Client: The target is a putative integron gene cassette protein from bacteria.

Its sequence is: MMTTARDVAEWMAAQFATTTYIYQETIVYKIKNEFGADFVYSNASGNLAIGKDVLKEFRKLTEGVVIWERSEKAWRKLRPNETYKGRQAD

The starting minibinder is: NNKNKTLKERIRDFLIKIVKGLIDTQKTIIKIVKSILKKLGVSGEKQADIEGPLYEILTAIREIKRALRAQ

Structure prediction before any mutation:
Amino acid sequence: MMTTARDVAEWMAAQFATTTYIYQETIVYKIKNEFGADFVYSNASGNLAIGKDVLKEFRKLTEGVVIWERSEKAWRKLRPNETYKGRQAD
Amino acid sequence: NNKNKTLKERIRDFLIKIVKGLIDTQKTIIKIVKSILKKLGVSGEKQADIEGPLYEILTAIREIKRALRAQ
Repeated sequence: MMTTARDVAEWMAAQFATTTYIYQETIVYKIKNEFGADFVYSNASGNLAIGKDVLKEFRKLTEGVVIWERSEKAWRKLRPNETYKGRQAD
Repeated sequence: NNKNKTLKERIRDFLIKIVKGLIDTQKTIIKIVKSILKKLGVSGEKQADIEGPLYEILTAIREIKRALRAQ
């Protein structure tokens, strides 16, 4: 049975069961450790980055309920009484 | 404003400032380690085995800050 980008994205989204924030710079190492190098790449700056297909699936799974917070470099769920205003927040 | 803060809130605010400093220090440590690994030609799995735990520490410090804010 072969791990797919969707499987990795589902694992990412499942981390919200135990944390409020998912930090991109940290979770990318966990993805490599749990699923292997096929789901990460070294970007032009030499930093480890999450595979683009994984991010595409993650965005689909979390549409409307998870946002990217620029100041934290992390994804989080919408707060109580917070209205979804797009994919990103400061 | 400070007039309306309890002693507990003043201590919490001070601790948050300390933890923000620890975040900046950990970011600097990561930069230095990345530079050293590059100079030593360390890449691939060994690089990830060293860098990953440093980011885990950074996450833990960030989560301490968040717990303090929730007080």

Consultant: All structures and binding effects here are model predictions, not experimental findings.

Client: The first step replaces two binder residues, Ala48→Ser + Gly52→Ala. Is that a stronger binder than the start, or a weaker one?

Consultant: A stronger one by prediction, so it becomes the current lead. Ser48 still rests against the target's Tyr29 and Lys32 and adds a hydrogen bond to that lysine. Ala52 sets a methyl group against Tyr29, which glycine hardly reaches. Either replacement could supply the gain.

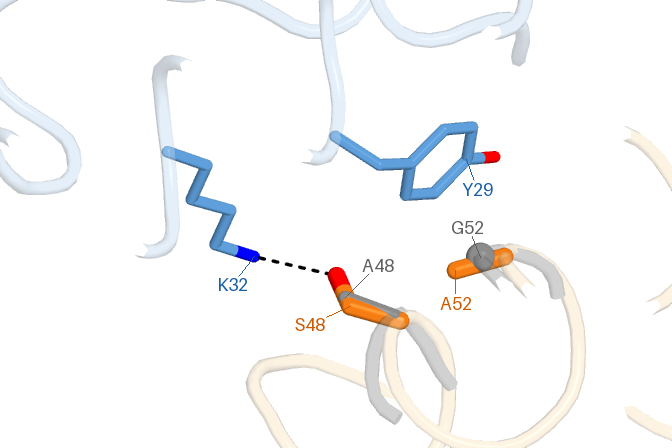
Ala48→Ser + Gly52→Ala beside target Tyr29 and Lys32, with old side chains gray, new ones orange and target residues blue. Here and below, any dashes link polar atoms that lie close in one sampled model; the text follows the consensus of the predictions, so the two can differ.

Client: If Arg62→Ala + Glu63→Val were the only difference from the current lead, would binding remain the same?

Consultant: No, it is predicted to fall sharply. In the lead, both binder residues lie against target Tyr23; Glu63 also hydrogen-bonds to it, and Arg62 forms a salt bridge with target Glu25. Alanine and valine cannot make those polar links, and the variant has no reliable docked position.

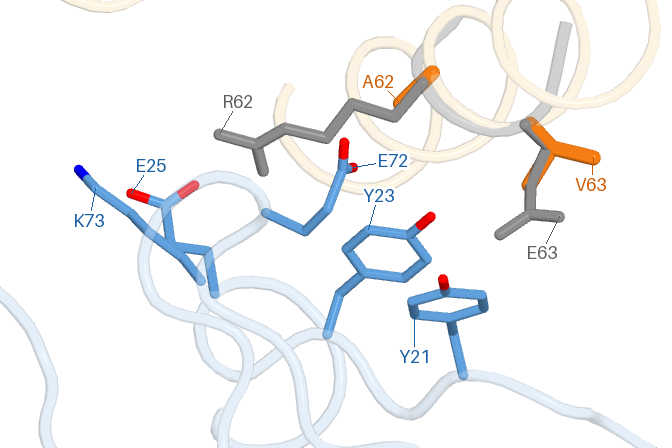
Arg62→Ala + Glu63→Val with target Tyr21, Tyr23, Glu25 and Glu72.

Client: Is Asn4→Gly + Ser48→Ile an improvement or a regression?

Consultant: Neither; modelled binding is on par, so the lead stays. Binder position 4, in a loop, has no lasting target contact either way. Ile48 trades the hydrogen bond to target Lys32 for nonpolar contact with target Leu48, while binder Glu56 comes away from target Thr26.

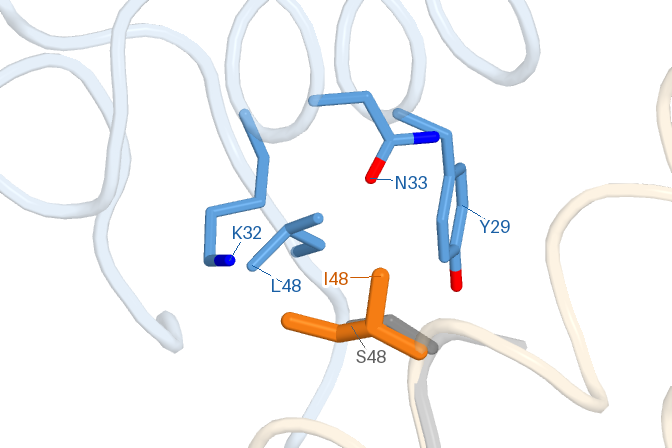
Ser48→Ile with target Tyr29, Lys32, Asn33 and Leu48.

Client: Does Arg62→Asn + Arg66→Met make a stronger binder or a weaker one?

Consultant: A far weaker one, as computed, and it docks differently. The binder's arginines normally cover target Tyr21, Tyr23 and Glu25. Asn62 instead meets target Tyr21 and Glu72, and Met66 lies against target Arg79. Removing two long, positive side chains probably unseats this end of the binder's second helix.

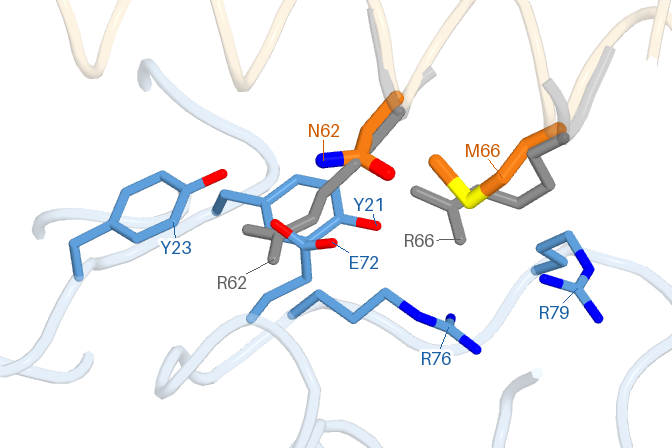
Arg62→Asn + Arg66→Met with target Tyr21, Tyr23, Glu72 and Arg79, the old binder laid onto the new pose.

Client: With just Glu45→Asp + Arg66→Gln, would binding remain the same?

Consultant: No, it is expected to increase, and both replacements join the current lead. Asp45 preserves the salt bridge to target Lys32. Gln66 keeps arginine's contacts with target Tyr21 and Tyr23 and adds a hydrogen bond to target Glu72, which also gains a salt bridge from binder Arg69. These links may outweigh two losses: binder Glu56's contact with target Thr26, and binder Glu63's hydrogen bond to Tyr23.

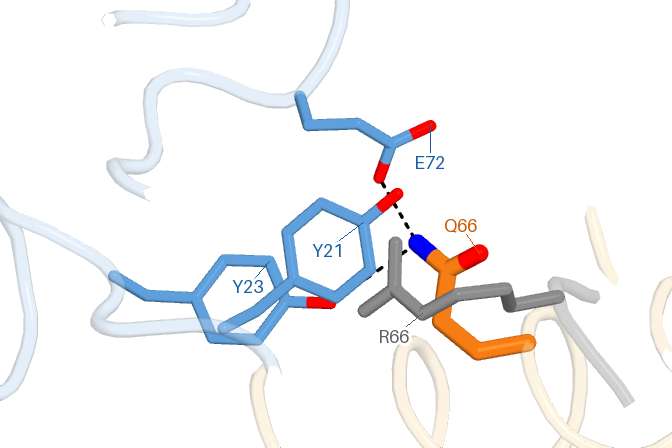
Arg66→Gln with target Tyr21, Tyr23 and Glu72.

Client: Is Glu63→Val alone an improvement or a regression?

Consultant: A large predicted regression. Glu63 now only grazes target Thr19, Tyr21 and Tyr23, and valine grazes just Tyr23. The cost may be indirect, since binder Gln66 loses its hydrogen bond to Tyr23 and binder Tyr55 its packing against target Thr26.

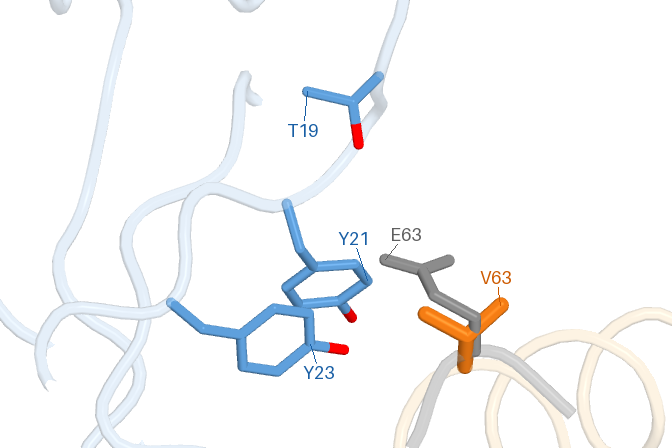
Glu63→Val with target Thr19, Tyr21 and Tyr23.

Client: Which describes Ser48→Ala + Tyr55→Arg: stronger than the current lead, or weaker?

Consultant: Much weaker in the model, with no trustworthy pose. Binder Tyr55 spans target Glu25, Thr26 and Tyr29, with a backbone hydrogen bond to Thr26, and flexible arginine is a poor substitute for a flat ring. Since the starting design docks with Ala48, the lost tyrosine is the likelier cause, though serine's hydrogen bond goes too.

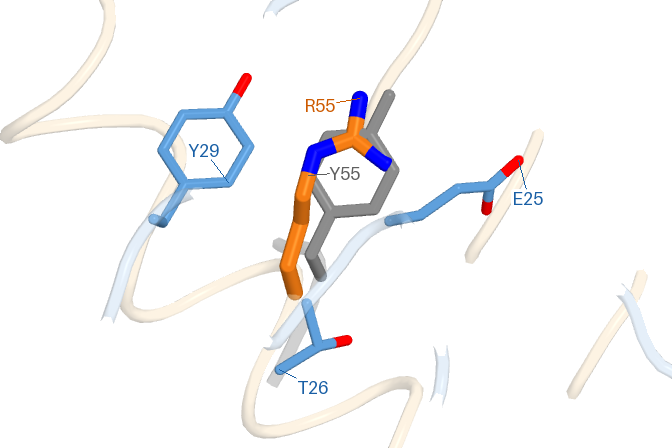
Tyr55→Arg with target Glu25, Thr26 and Tyr29.

Client: Would binding stay the same with Ala52→Arg + Glu63→Phe?

Consultant: No, computed binding drops steeply. Arg52 still meets target Tyr29, Phe63 presses on target Tyr23, and binder Thr59 gains packing against target Thr26, but binder Glu56 loses its salt bridge to target Lys30. Extra positive charge near the target's lysines may hurt, as may losing Glu63; this step cannot separate them.

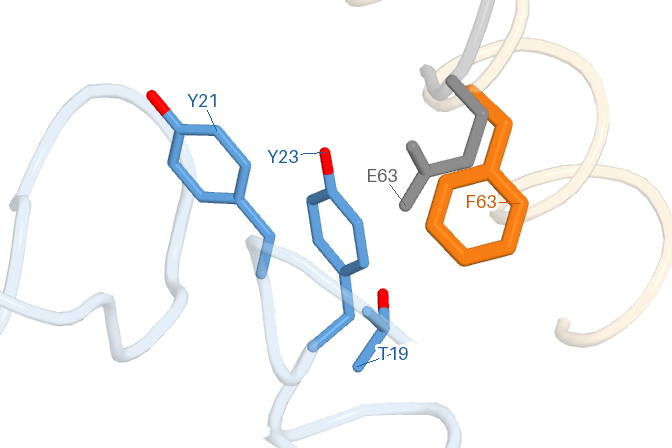
Glu63→Phe with target Thr19, Tyr21 and Tyr23.

Client: For binding, is Arg62→Met an improvement or a regression?

Consultant: A severe regression, by prediction. Methionine maintains contact with target Tyr23 but cannot pair with target Glu25. Binder Glu56 also loses its bridge to target Lys30, although binder Thr59 settles against target Thr26. This suggests that position 62 needs arginine's charge as well as its long stem.

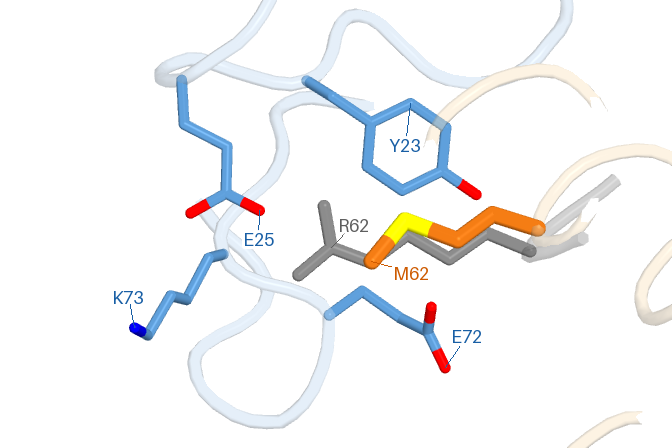
Arg62→Met with target Tyr23, Glu25, Glu72 and Lys73.

Client: Is the Tyr55→Arg + Glu56→Ser variant stronger or weaker?

Consultant: It is predicted to be far weaker and cannot be placed confidently on the target. The binder gives up both its ring against target Glu25, Thr26 and Tyr29 and its acid facing target Lys30. Both variants carrying Arg55 lack a dependable pose, which points to the tyrosine without isolating it.

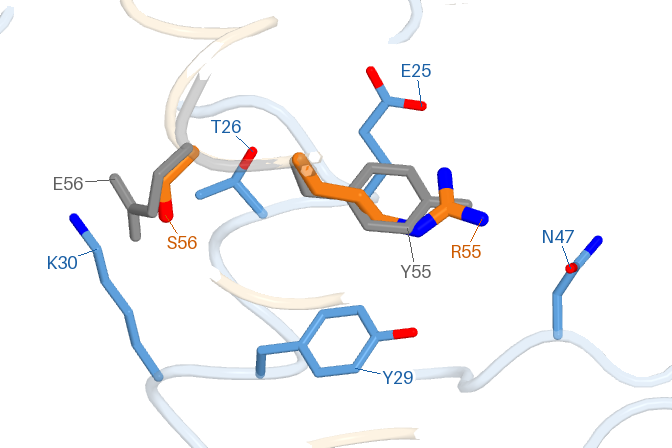
Tyr55→Arg + Glu56→Ser with target Glu25, Thr26, Tyr29 and Lys30.

Client: If Lys34→Asn + Glu63→Ala were the only difference, would binding hold steady?

Consultant: No, a large decrease is expected. Asn34, on the binder's first helix, retains the hydrogen bond to target Asn47, while Ala63 makes no stable contact. The pose shifts: binder Gln47 bonds to the backbone of target Gly46, and binder Ser48 leaves target Tyr29 and Lys32. Sensitivity at position 63 would fit, but Asn34 may contribute.

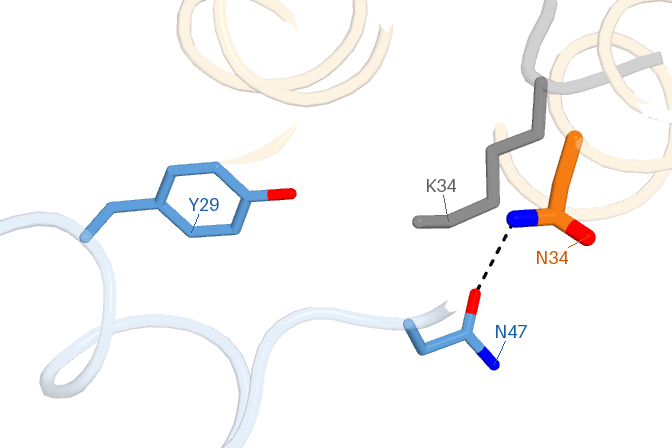
Lys34→Asn with target Tyr29 and Asn47.

Client: Is Glu56→Lys + Gln66→Met an improvement or a regression?

Consultant: A major regression in modelled binding. Lys56 replaces the salt bridge to target Lys30 with a like charge and only skims target Thr26. Met66 stays against target Tyr21 but cannot reproduce glutamine's hydrogen bonds to target Tyr23 and Glu72. Either loss could matter.

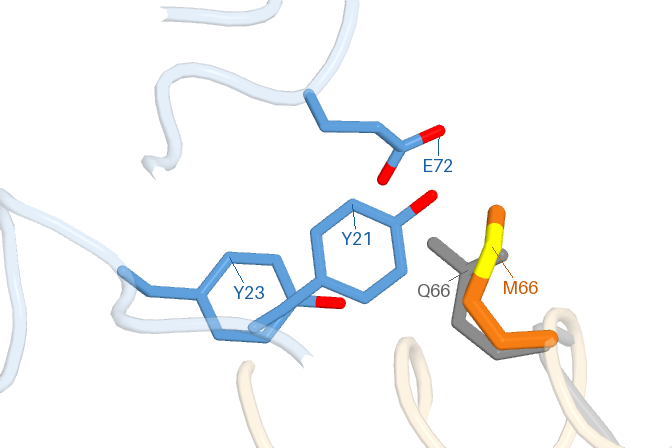
Gln66→Met with target Tyr21, Tyr23 and Glu72.

Client: Does Glu51→Ala + Lys65→Gln bind more strongly or more weakly?

Consultant: Far more weakly, the prediction says. Ala51 loses glutamate's hydrogen bond and most of its contact with target Tyr29, and Gln65 loses the salt bridge to target Glu72. The binder shifts, so its Asp49 takes over target Lys32 from Asp45, its Ser48 moves from Lys32 to target Leu48, and its Leu58 meets target Thr26. These new contacts apparently do not compensate.

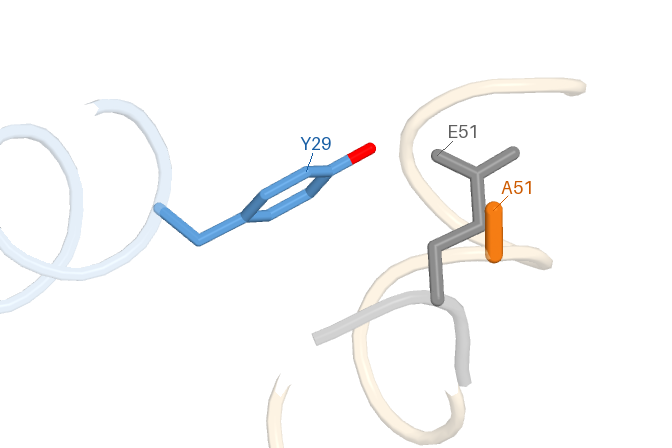
Glu51→Ala with target Tyr29.

Client: Would Glu56→Leu + Thr59→Tyr leave binding the same?

Consultant: Yes, about the same as computed, so the lead is unchanged. Leu56 exchanges the salt bridge for packing against target Tyr29 and Lys30. Binder Thr59 touches target Tyr23 and hydrogen-bonds to target Thr26, whereas Tyr59 lies on Thr26 and Lys30. The pose shifts, again passing target Lys32 to binder Asp49. Added nonpolar contact may offset the lost polar bonds.

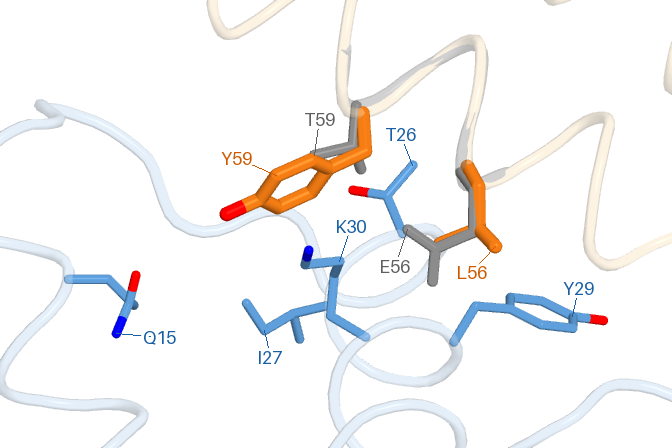
Glu56→Leu + Thr59→Tyr with target Thr26, Tyr29 and Lys30, the old binder laid onto the new pose.

Client: Is Glu63→Trp an improvement or a regression?

Consultant: A steep predicted regression. Tryptophan rests on target Thr18 and Thr19, where glutamate makes only glancing contact, so the contacts do not explain the result.

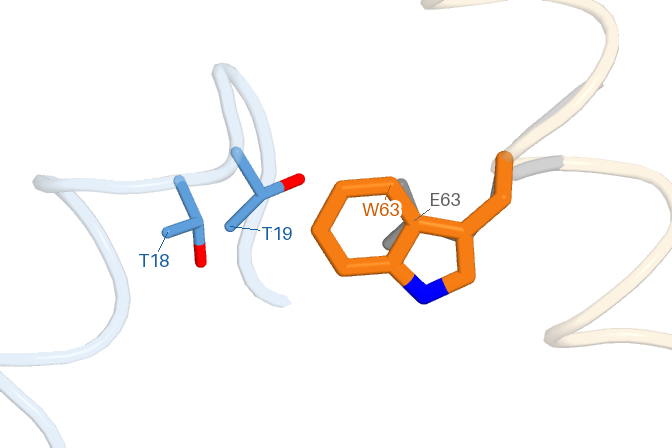
Glu63→Trp with target Thr18 and Thr19, the old binder laid onto the new pose.

Client: Does Ser48→Ile by itself give a stronger binder or a weaker one?

Consultant: A stronger one in the model, and it becomes the current lead. Isoleucine forfeits the hydrogen bond but stays against target Tyr29 and Lys32 and reaches target Leu48, plausibly filling a nonpolar patch better. The earlier, neutral step with Ile48 included Asn4→Gly and lacked Asp45 and Gln66, so its benefit seems to depend on the rest of the binder.

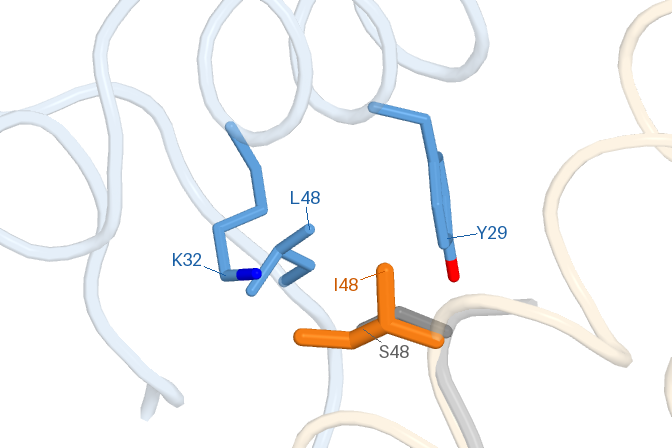
Ser48→Ile with target Tyr29, Lys32 and Leu48.

Client: If Leu58→Asn were the only difference, would binding remain the same?

Consultant: No, it is predicted to decrease. Leu58 merely brushes target Glu25, and asparagine has no steady contact, though binder Arg62 gains a hydrogen bond to the backbone of target Glu72. Asparagine suits helices less well than leucine, so the cost may lie in the binder's own fold.

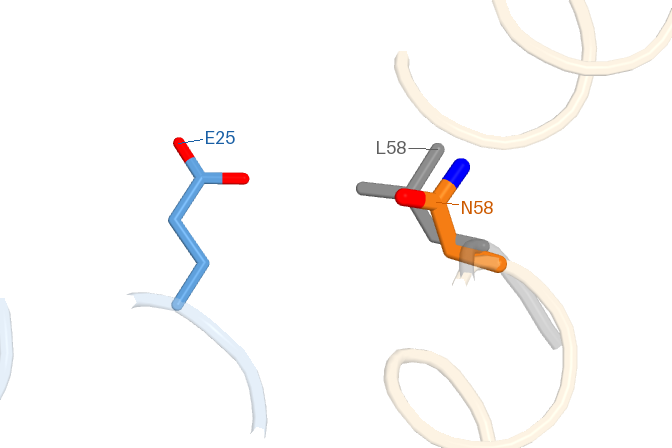
Leu58→Asn with target Glu25.

Client: Is Tyr55→Phe + Arg62→Met an improvement or a regression?

Consultant: A large computed regression. Phe55, lacking the hydroxyl, keeps target Tyr29 but loses Glu25 and Thr26. Met62 keeps target Tyr23 without the Glu25 bridge. Binder Glu56 and Thr59 also lose target Lys30 and Tyr23 respectively, despite new bonds elsewhere to the backbone of target Gly46. Met62 is already costly alone, so phenylalanine's share is unclear.

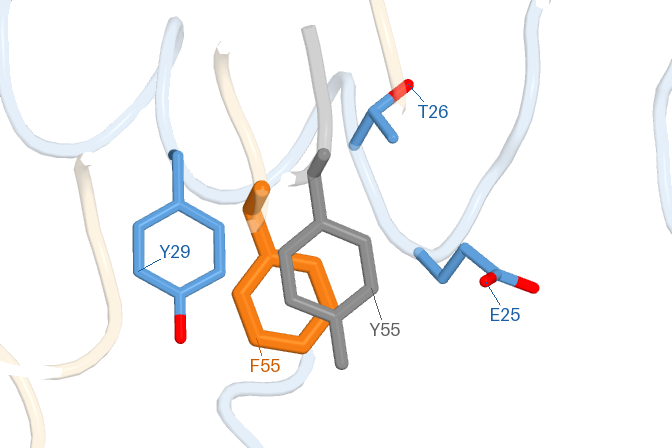
Tyr55→Phe with target Glu25, Thr26 and Tyr29.

Client: Which design is best overall?

Consultant: The one carrying Glu45→Asp + Ala48→Ile + Gly52→Ala + Arg66→Gln. It is predicted to bind far better than the start, with a confidently modelled interface.

Its sequence is: NNKNKTLKERIRDFLIKIVKGLIDTQKTIIKIVKSILKKLGVSGDKQIDIEAPLYEILTAIREIKQALRAQ

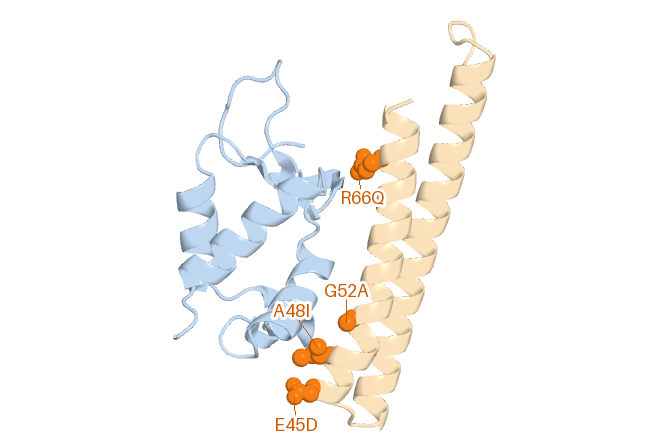
The whole final complex, target pale blue and binder pale orange, with side chains that differ from the start as orange spheres.

Client: What does this target want from a binder?

Consultant: The predictions favor a helix that packs against the target's tyrosines and pairs with the charges around them. Target Tyr29 is best served by binder Ile48, small Ala52, hydrogen-bonding Glu51 and the ring of Tyr55, which also covers target Glu25 and Thr26. Further along, binder Thr59 and Arg62 lie against target Tyr23, with arginine's charge meeting Glu25, while polar Gln66 links target Tyr21, Tyr23 and Glu72.

Around these, binder acids Asp45 and Glu56 face target Lys32 and Lys30, binder Lys65 and Arg69 face target Glu72, and binder Lys34 reaches target Asn47 from the first helix. Leu56 with Tyr59 is an equivalent alternative in the models.

The predictions argue against removing the charge at binder position 62, putting asparagine at 58, or swapping Glu63 for a hydrophobic residue, however little it touches the target. From paired replacements only, they also disfavor arginine at 55, lysine at 56, methionine at 66, and losing Glu51 together with Lys65.